The target was a Nudix hydrolase domain-containing protein from Chloroflexota, represented by a sequence that may be a single domain of it. The site lay where a helix ran alongside β-strands, offering a nanobody a mixture of hydrophobic side chains, charged groups and exposed backbone.

Target sequence: MDILTLMEEIQATARTGLAFSSNEYDRQRYQHLLTLVTNHYADLLQLPENEVLRRFQAETGCITPKLGADAAIFNQAGQILLMERVDGSGWCLPCGWVEVNETPAEAALREAYEETGLIVEAVRLVGVYSRKAGYEYSPHSMTAIVHLCHVISGSLTLSHEGKALQYWALDAVPRWHARHELYARDAWACLQSGAKWQAVSQ

Starting nanobody: QVQLQESGGGLVQAGGSLRLSCAASGYTSSINVMGWYRQAPGKEREFVAAIYRSGLTLYADSVKGRFTISRDNAKNTVYLQMNSLKPEDTAVYYCAASLPGSGGNLYWGQGTQVTVSS

Predicted complex (target, then binder):
């Protein structure tokens, strides 16, 4: 078992235990496990311990891979709508976590509105893209679910989560956040293929 | 062809409530999204609320917590419950609908006047 995979399983168990235990002694054991994992994650990933702990504490309930949803939106010139992240990690599709009581498609539609001001509709699933913990020094395993979307209405409005919001030609993007270049290029192929598109499964 | 008919507009005092209705008729095969827009005199038409066939709702920040959009799928009808009305809510309210594969084109109703007196 890879050390990052082991740590992911231990922290998931500890956070689940903290969420559902009412026994003080068991809660102390789970907290101890979480602290141990946080220290080793920080060392292994070269991240500050408080940043690792903050990332773990942002989750609630049973720990599973986090589900993200992304909206790929093209203008008539074939340029994709991207947001420059405030954390300096580059340009991304409008995206966010899937919330309780919402489907991945609904999350993509909501995130598009909240981050860009656009009302969109989901046209086609582009793909499902999973990564294990430790990719790009993240303590979370996650799955990104990318939908091709069309604009219904709205005007571009930058959210608090972004520094800039702009349509880009795919080859002109100065820096891509994480794997968003892969998502964007697959979304372009999806748009060109139409009903023949077979969704990516990774 | 889709036709949209709004009703329920009128005059109301600030703090009051109104309920708008929009019935869709014609060939409504699979209306995906229905919603409400409004236009005050001399201003651009602005988004108010939308409801998707799935039940997802979106609201403009200016109406969150005061307005509630709902949908009766059997009747192809959307409702806008407007509570705690303010004078700045005064506008012509338009129903809109989008069909799958329309390329983002909207079908519009004729509009209904809402006037909120102070």
């Amino acid at each position: 078992m890879d050390i990052l995979t082991l740590m992911e399983e231990i922290q998931a168990t500890a956070r689940t235990g903290l969420a559902f235990s009412s026994n003080e002694y068991d809660r102390q054991r789970y907290q101890h496990l979480l602290t141990l994992v946080t220290n080793h994650y920080a060392d292994l990933l070269q991240l500050p311990e408080n940043e690792v702990l903050r990332r773990f504490q942002a989750e609630t309930g049973c720990i599973t891979p986090k589900l993200g949803a992304d909206a790929a939106i093209f203008n008539q010139a074939g340029q994709i709508l991207l947001m420059e992240r405030v954390d300096g990690s580059g340009w991304c599709l409008p995206c966010g976590w899937v919330e309780v009581n919402e489907t991945p498609a609904e999350a993509a539609l909501r995130e598009a509105y909240e981050e860009t001001g656009l009302i969109v509709e989901a046209v086609r699933l582009v793909g499902v893209y999973s990564r294990k913990a430790g990719y790009e020094y993240s303590p979370h395993s996650m799955t990104a679910i990318v939908h091709l979307c069309h604009v219904i209405s709205g005007s571009l409005t930058l959210s608090h989560e972004g520094k800039a919001l702009q349509y880009w030609a795919l080859d002109a993007v100065p820096r891509w956040h994480a794997r968003h270049e892969l998502y964007a290029r697959d979304a372009w192929a999806c748009l060109q293929s139409g009903a023949k598109w077979q969704a990516v499964s990774q | 062809q889709v036709q949209l008919q709004e009703s329920g507009g009128g005059l109301v005092q600030a703090g009051g409530s109104l309920r708008l209705s929009c019935a869709a008729s014609g060939y409504t095969s699979s209306i995906n999204v229905m919603g409400w827009y409004r236009q005050a005199p001399g201003k651009e038409r602005e988004f108010v609320a939308a409801i998707y066939r799935s039940g997802l709702t979106l609201y403009a920040d200016s109406v969150k917590g005061r307005f509630t959009i709902s949908r009766d799928n059997a009747k192809n009808t959307v409702y806008l419950q407007m509570n705690s009305l303010k004078p700045e809510d005064t506008a012509v309210y338009y129903c809109a609908a989008s069909l799958p594969g329309s390329g983002g084109n909207l079908y519009w109703g004729q509009g209904t006047q809402v006037t909120v007196s102070s």

All structures here were computed, and every verdict on binding came from a calculated interface score, with no experiment behind it. Residues are numbered sequentially along each chain, without an antibody numbering scheme.

The target's helix contributed E106, L109, R110 and Y113, and its strands supplied I119, V120, E121 and the run from H150 to S153. In the starting model, the nanobody's CDR2 covered the helix with Y52, S54, L56 and L58, while its Y59 made a backbone hydrogen bond to target Y113. From the framework, F47 lay against target Y113 and I119, and Y37 hydrogen-bonded to target S153. V33 of CDR1 joined S98 and L106 of CDR3 around target I152. This design served as the current lead, and each candidate was made from, and compared with, the lead of the moment.

The first candidate, Y52T/G104T, was far inferior by the score. Y52 had rested on target L109 while hydrogen-bonding to the backbone of target V120, and G104 in CDR3 had only grazed target V151 and I152. The mutant gave no reliable model of the complex. Threonine keeps a hydroxyl but lacks tyrosine's reach and flat surface, a plausible cause, although the replacement of a flexible glycine may also have contributed.

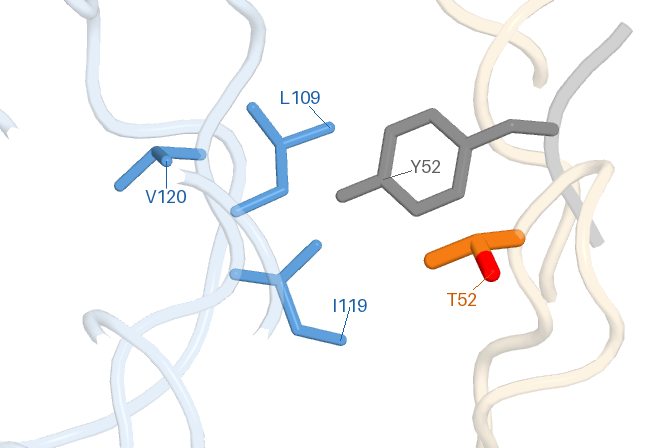
Y52T is shown with the old side chain in gray, the new one in orange, and target residues L109, I119 and V120 in blue. The close-ups each come from a single predicted structure, whose polar contacts are dashed; the text goes by what most predictions agree on, which may be fewer bonds.

N32Q/Y52H also scored far below the lead and could not be placed on the target with confidence. N32 in CDR1 had made only glancing contact with target E121, so the change at 52 was the likelier culprit. Histidine is aromatic, but it is shorter and more polar than tyrosine and may have been unable to cover target L109 and reach the V120 backbone at once.

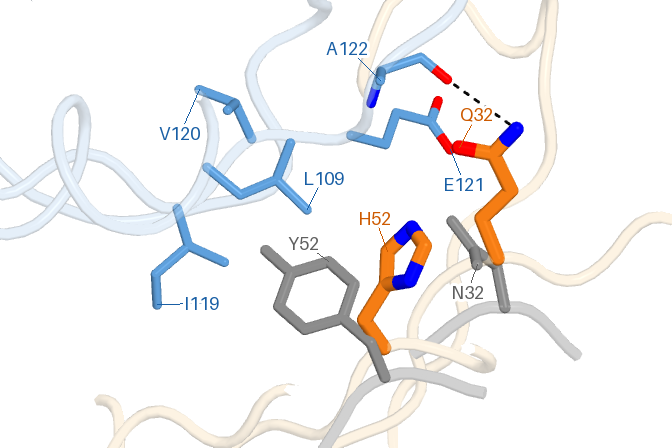
Y52H and N32Q are shown near target L109, I119, V120 and E121.

V33M/L56T proved far inferior, again without a dependable binding geometry. Two nonpolar contacts were altered together, V33 on target I152 and L56 on target E106 and L109. Methionine is longer and more flexible than valine, and threonine offers less hydrophobic surface than leucine. Either could have unsettled the fit.

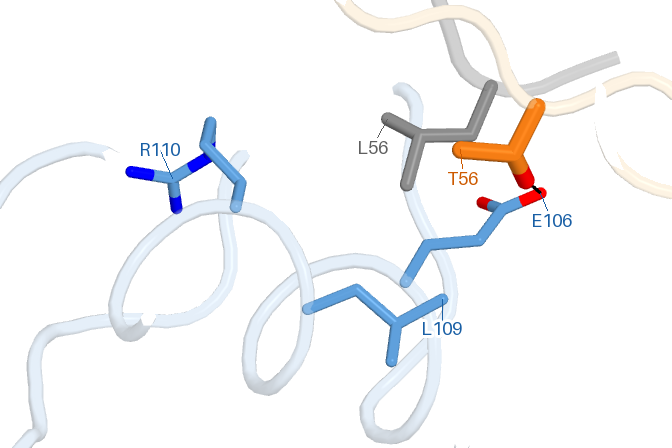
L56T is shown beside target E106, L109 and R110.

L58I/G104D was inferior by the score. L58 had lain against target R110 and Y113, whereas isoleucine contacted Y113 and I119. D104 merely brushed target H150 and I152, so it introduced a charge with no evident partner. That cost, or isoleucine's branching close to the backbone, might have accounted for the decline.

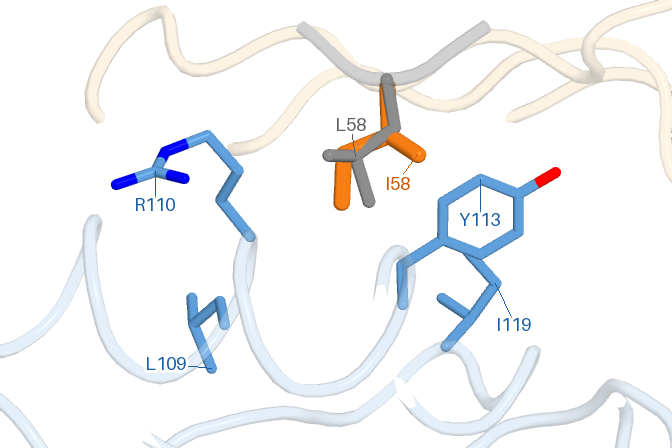
L58I is shown among target L109, R110, Y113 and I119.

V33L/G103E was superior by the score and became the current lead. L33 kept the contact with target I152, and its extra carbon may have filled the space there more snugly. In CDR3, G103 had scarcely touched target V151, and E103 found no stable partner. The contacts made leucine the more natural explanation, though neither mutation was tested alone. In this lead, the nanobody's N32 hydrogen-bonded to target E121, and its L58 lay on target Y113 and I119.

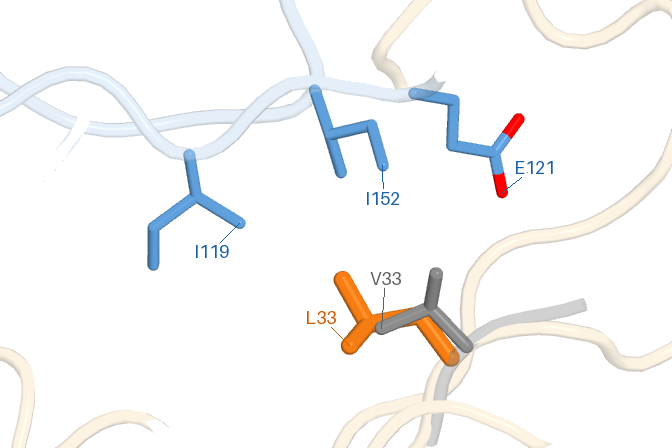
V33L is shown with target I119, E121 and I152.

N32R/S54F came out inferior to the new lead. Despite its complementary charge, arginine barely reached target E121, and the hydrogen bond from N32 was gone. Phenylalanine lay against target E106 and L109 but could not reproduce the hydrogen bond from S54 to E106. The nanobody also lost the packing of L56 on target E106 and of L106 on target I152. The added hydrophobic contact apparently did not repay these losses.

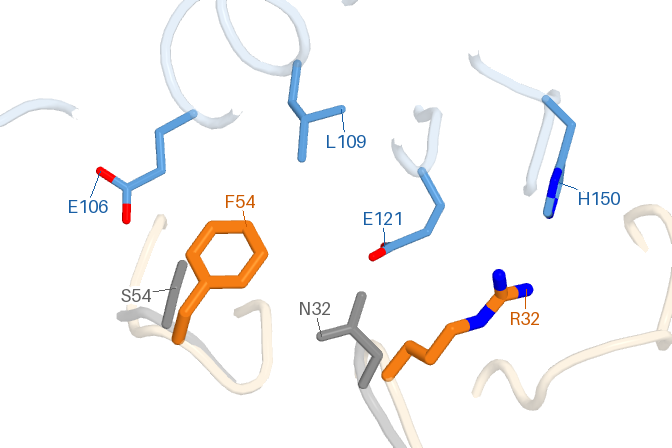
S54F and N32R are shown with target E106, L109, E121 and H150.

R53V/P100R scored as superior and was carried forward, together with the earlier V33L/G103E. Neither position 53 in CDR2 nor position 100 in CDR3 held a persistent contact with the target before or after, so the contacts did not explain the gain. An indirect effect on loop shape was possible, since removing a proline frees the backbone.

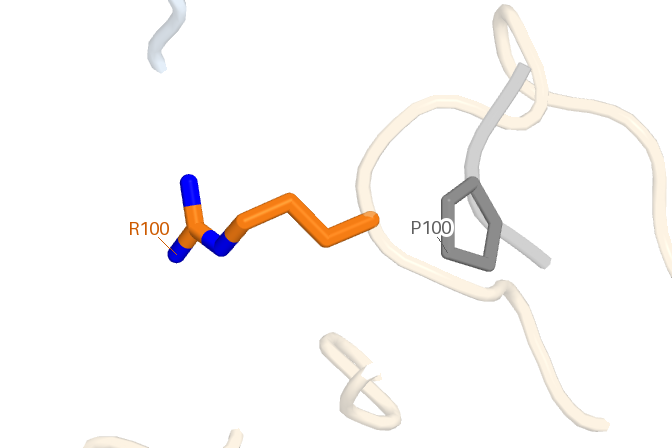
P100R is shown with no target residue near enough to be drawn.

With N32K/Y59E, the result was inferior by the score. Lysine exchanged the hydrogen bond to target E121 for a salt bridge. E59 made a backbone hydrogen bond to target Y113, which Y59 only skimmed in the current lead. These seemingly favorable contacts left the decline unexplained, although exposed ion pairs often gain little once the cost of displacing water is paid.

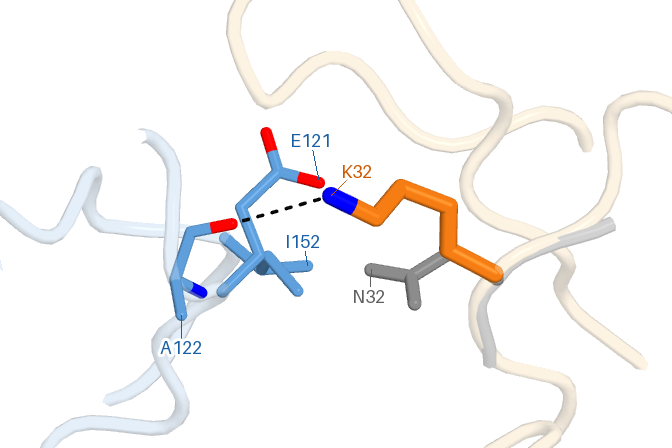
N32K is shown next to target E121, A122 and I152.

L58W/L106Y was far inferior and yielded no trustworthy complex. Both of the nanobody's leucines had been in nonpolar contact, L58 with target Y113 and I119, and L106 with target I152. Large, rigid rings may have crowded surfaces already fitted by smaller side chains, but the two effects could not be separated.

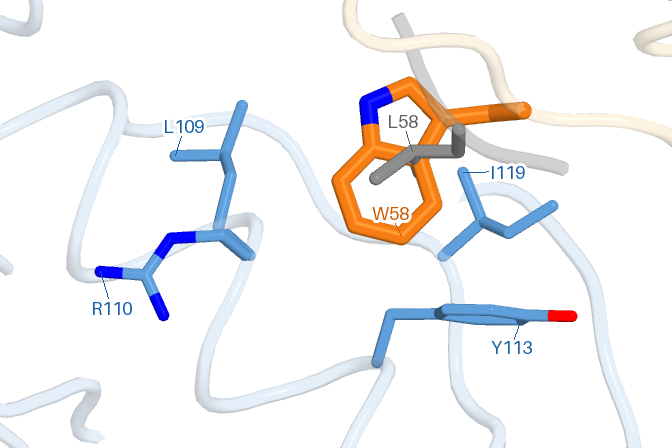
L58W is shown against target L109, R110, Y113 and I119.

L33A/L58F likewise fell far short by the score, and its placement on the target was uncertain. Alanine removed most of the side chain that had covered target I152, while phenylalanine put a ring where leucine had met target Y113 and I119. A gap at one position and crowding at the other were both plausible.

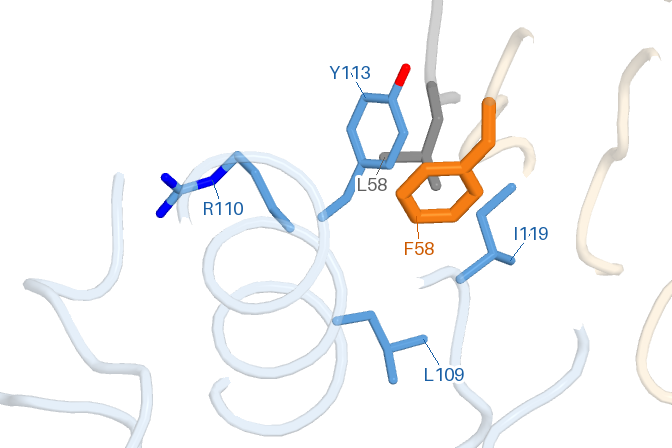
L58F is shown with target L109, R110, Y113 and I119.

N32T/L106V was far inferior by the score. T32 still hydrogen-bonded to target E121 and V106 still rested on target I152, so the list of partners gave no reason for so large a drop. Both replacements branch at the β-carbon, and valine is shorter than leucine, so the same partners may have been met with poorer geometry.

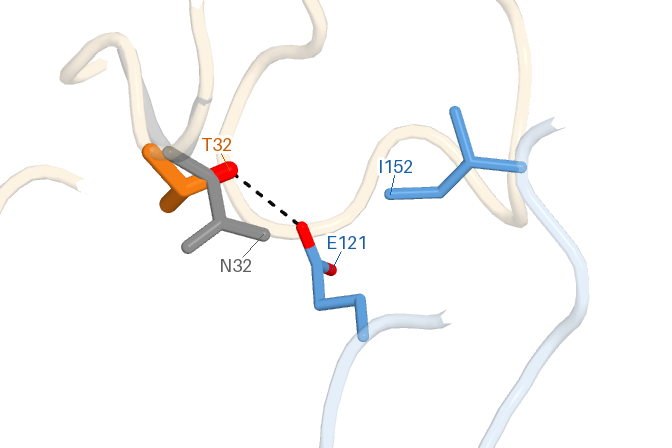
N32T is shown near target E121 and I152.

The score placed S54K/L56H far below the current lead. Although lysine could in principle pair with target E106, it made no lasting contact, and serine's hydrogen bond was lost. H56 retained contact with target E106 and L109, but with a more polar surface than leucine. The nanobody's S98 and L106 both lost their packing on target I152, suggesting that a disturbance in CDR2 had spread across the interface.

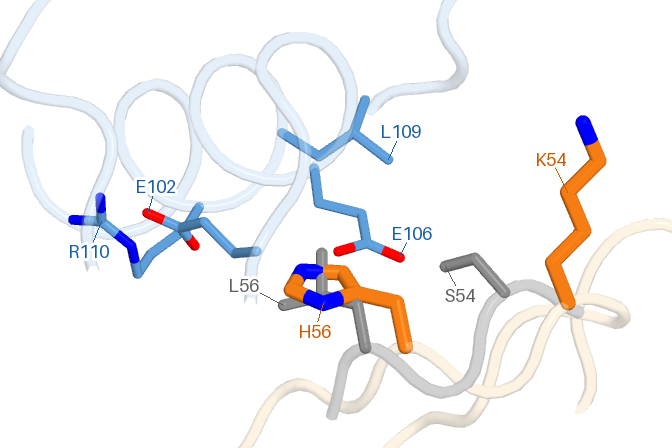
L56H and S54K are shown with target E102, E106, L109 and R110.

Y52L/S54M was also far inferior. L52 only grazed target L109, I119 and V120, and had no hydroxyl to offer the V120 backbone. M54 spread over target A105, E106 and L109 but gave up the hydrogen bond to E106. Once more, the nanobody's S98 and L106 ceased to pack on target I152. Nonpolar side chains seemed poor substitutes for two hydrogen bonds that may have fixed the position of CDR2.

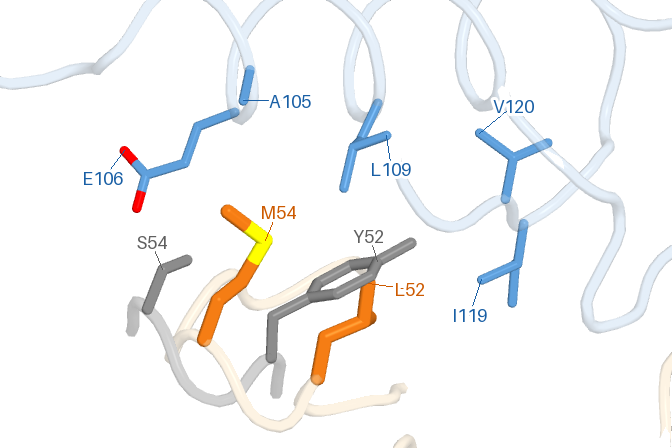
Y52L and S54M are shown with target A105, E106, L109, I119 and V120.

S54I/L58F was far inferior by the score, with no credible docked arrangement. Isoleucine removed the hydroxyl that had bonded to target E106, and phenylalanine again replaced the leucine on target Y113 and I119. Each position had by then been altered in several inferior candidates, always alongside another mutation, so neither could be singled out.

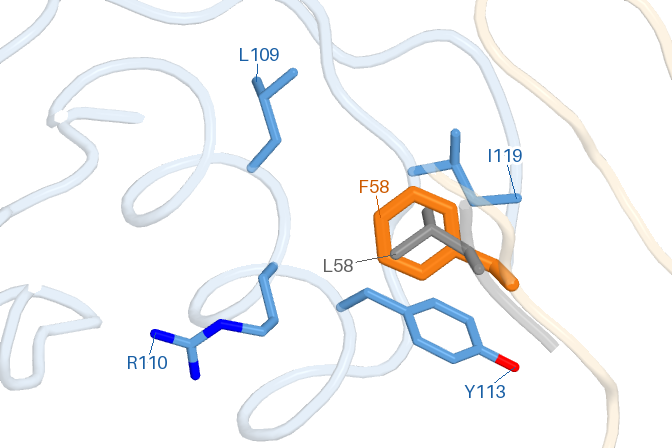
L58F is shown beside target L109, R110, Y113 and I119.

S102E/G104N was superior by the score and took over as the current lead. G104 had loosely touched target E121, V151 and I152, whereas N104 formed a backbone-to-backbone hydrogen bond with V151. The nanobody's position 102 went from no stable contact to a light touch on target E121 and H150, and its previously introduced E103 now lay against H150. Because the new bond used main-chain atoms, the pair probably helped by settling CDR3 against the strand. Asparagine readily adopts backbone angles otherwise typical of glycine, which may have suited this loop.

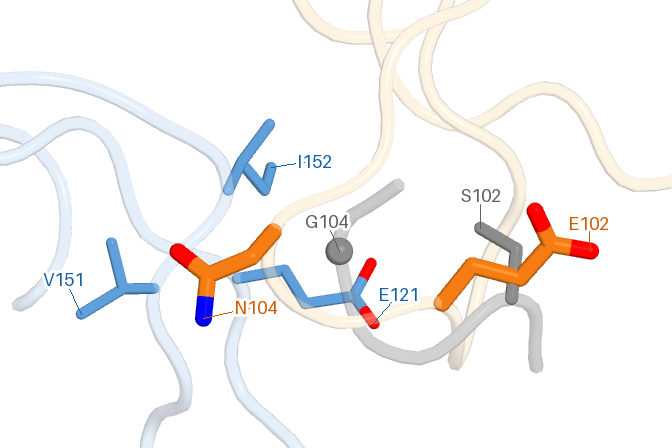
G104N and S102E are shown near target E121, V151 and I152.

L56P/L99R was far inferior to that lead. P56 kept contact with target E106 but lost L109, and the neighboring S54 no longer hydrogen-bonded to E106. In CDR3, L99 had brushed target E121, while arginine made no consistent contact. Proline's constrained backbone may have distorted CDR2, though the arginine could not be excluded as a cause.

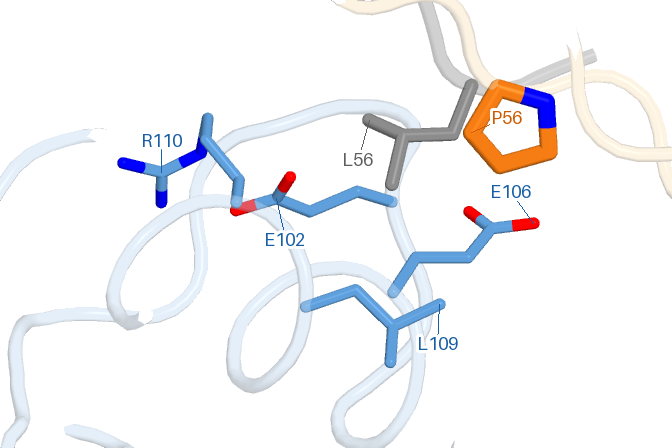
L56P is shown with target E102, E106, L109 and R110.

The best design overall carried V33L/R53V/P100R/S102E/G103E/G104N. It was far superior to the starting nanobody by the score, and its interface was predicted with confidence.

Final nanobody: QVQLQESGGGLVQAGGSLRLSCAASGYTSSINLMGWYRQAPGKEREFVAAIYVSGLTLYADSVKGRFTISRDNAKNTVYLQMNSLKPEDTAVYYCAASLRGEENNLYWGQGTQVTVSS

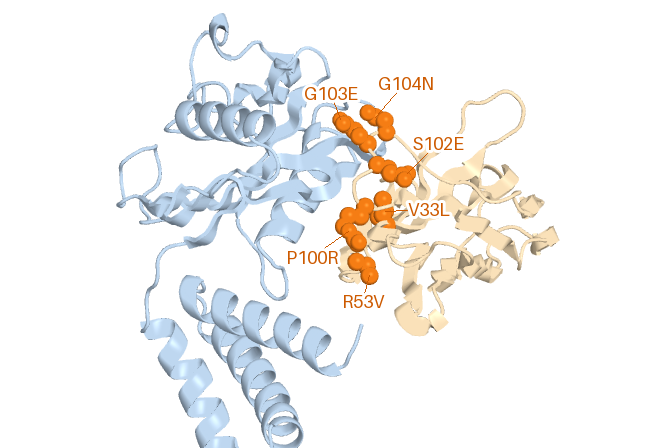
The whole final complex is shown with the target in pale blue, the nanobody in pale orange, and side chains that differ from the start as orange spheres.

Along the target's helix and the adjacent strand, the predictions favored leaving the nanobody's original contacts intact. These were a tyrosine at 52 to cover target L109 and bond to the V120 backbone, a small hydrogen-bond donor at 54 for target E106, and leucines at 56 and 58, the first against target E106 and L109 and the second against Y113 and I119. The nanobody's F47 and the backbone of its Y59 completed the hold on target Y113.

On the remaining strand surface, the predictions favored medium-sized aliphatic side chains around target I152, supplied by L33 and L106 with support from S98. Polar contacts surrounded this patch, from the nanobody's N32 and G101 backbone to target E121 and from its Y37 to target S153. CDR3 was best placed with E103 against target H150 and the N104 backbone paired with target V151.

Since mutations always came in pairs, the cautions for single positions remained inferences. The predictions weighed against shortening the nanobody's residue 52, enlarging 54, putting polar residues or proline at 56, introducing aromatic rings at 58, and markedly changing side-chain size at 33 or 106. They also gave no support to placing lysine or arginine at 32 or 54 simply because a target glutamate lay nearby.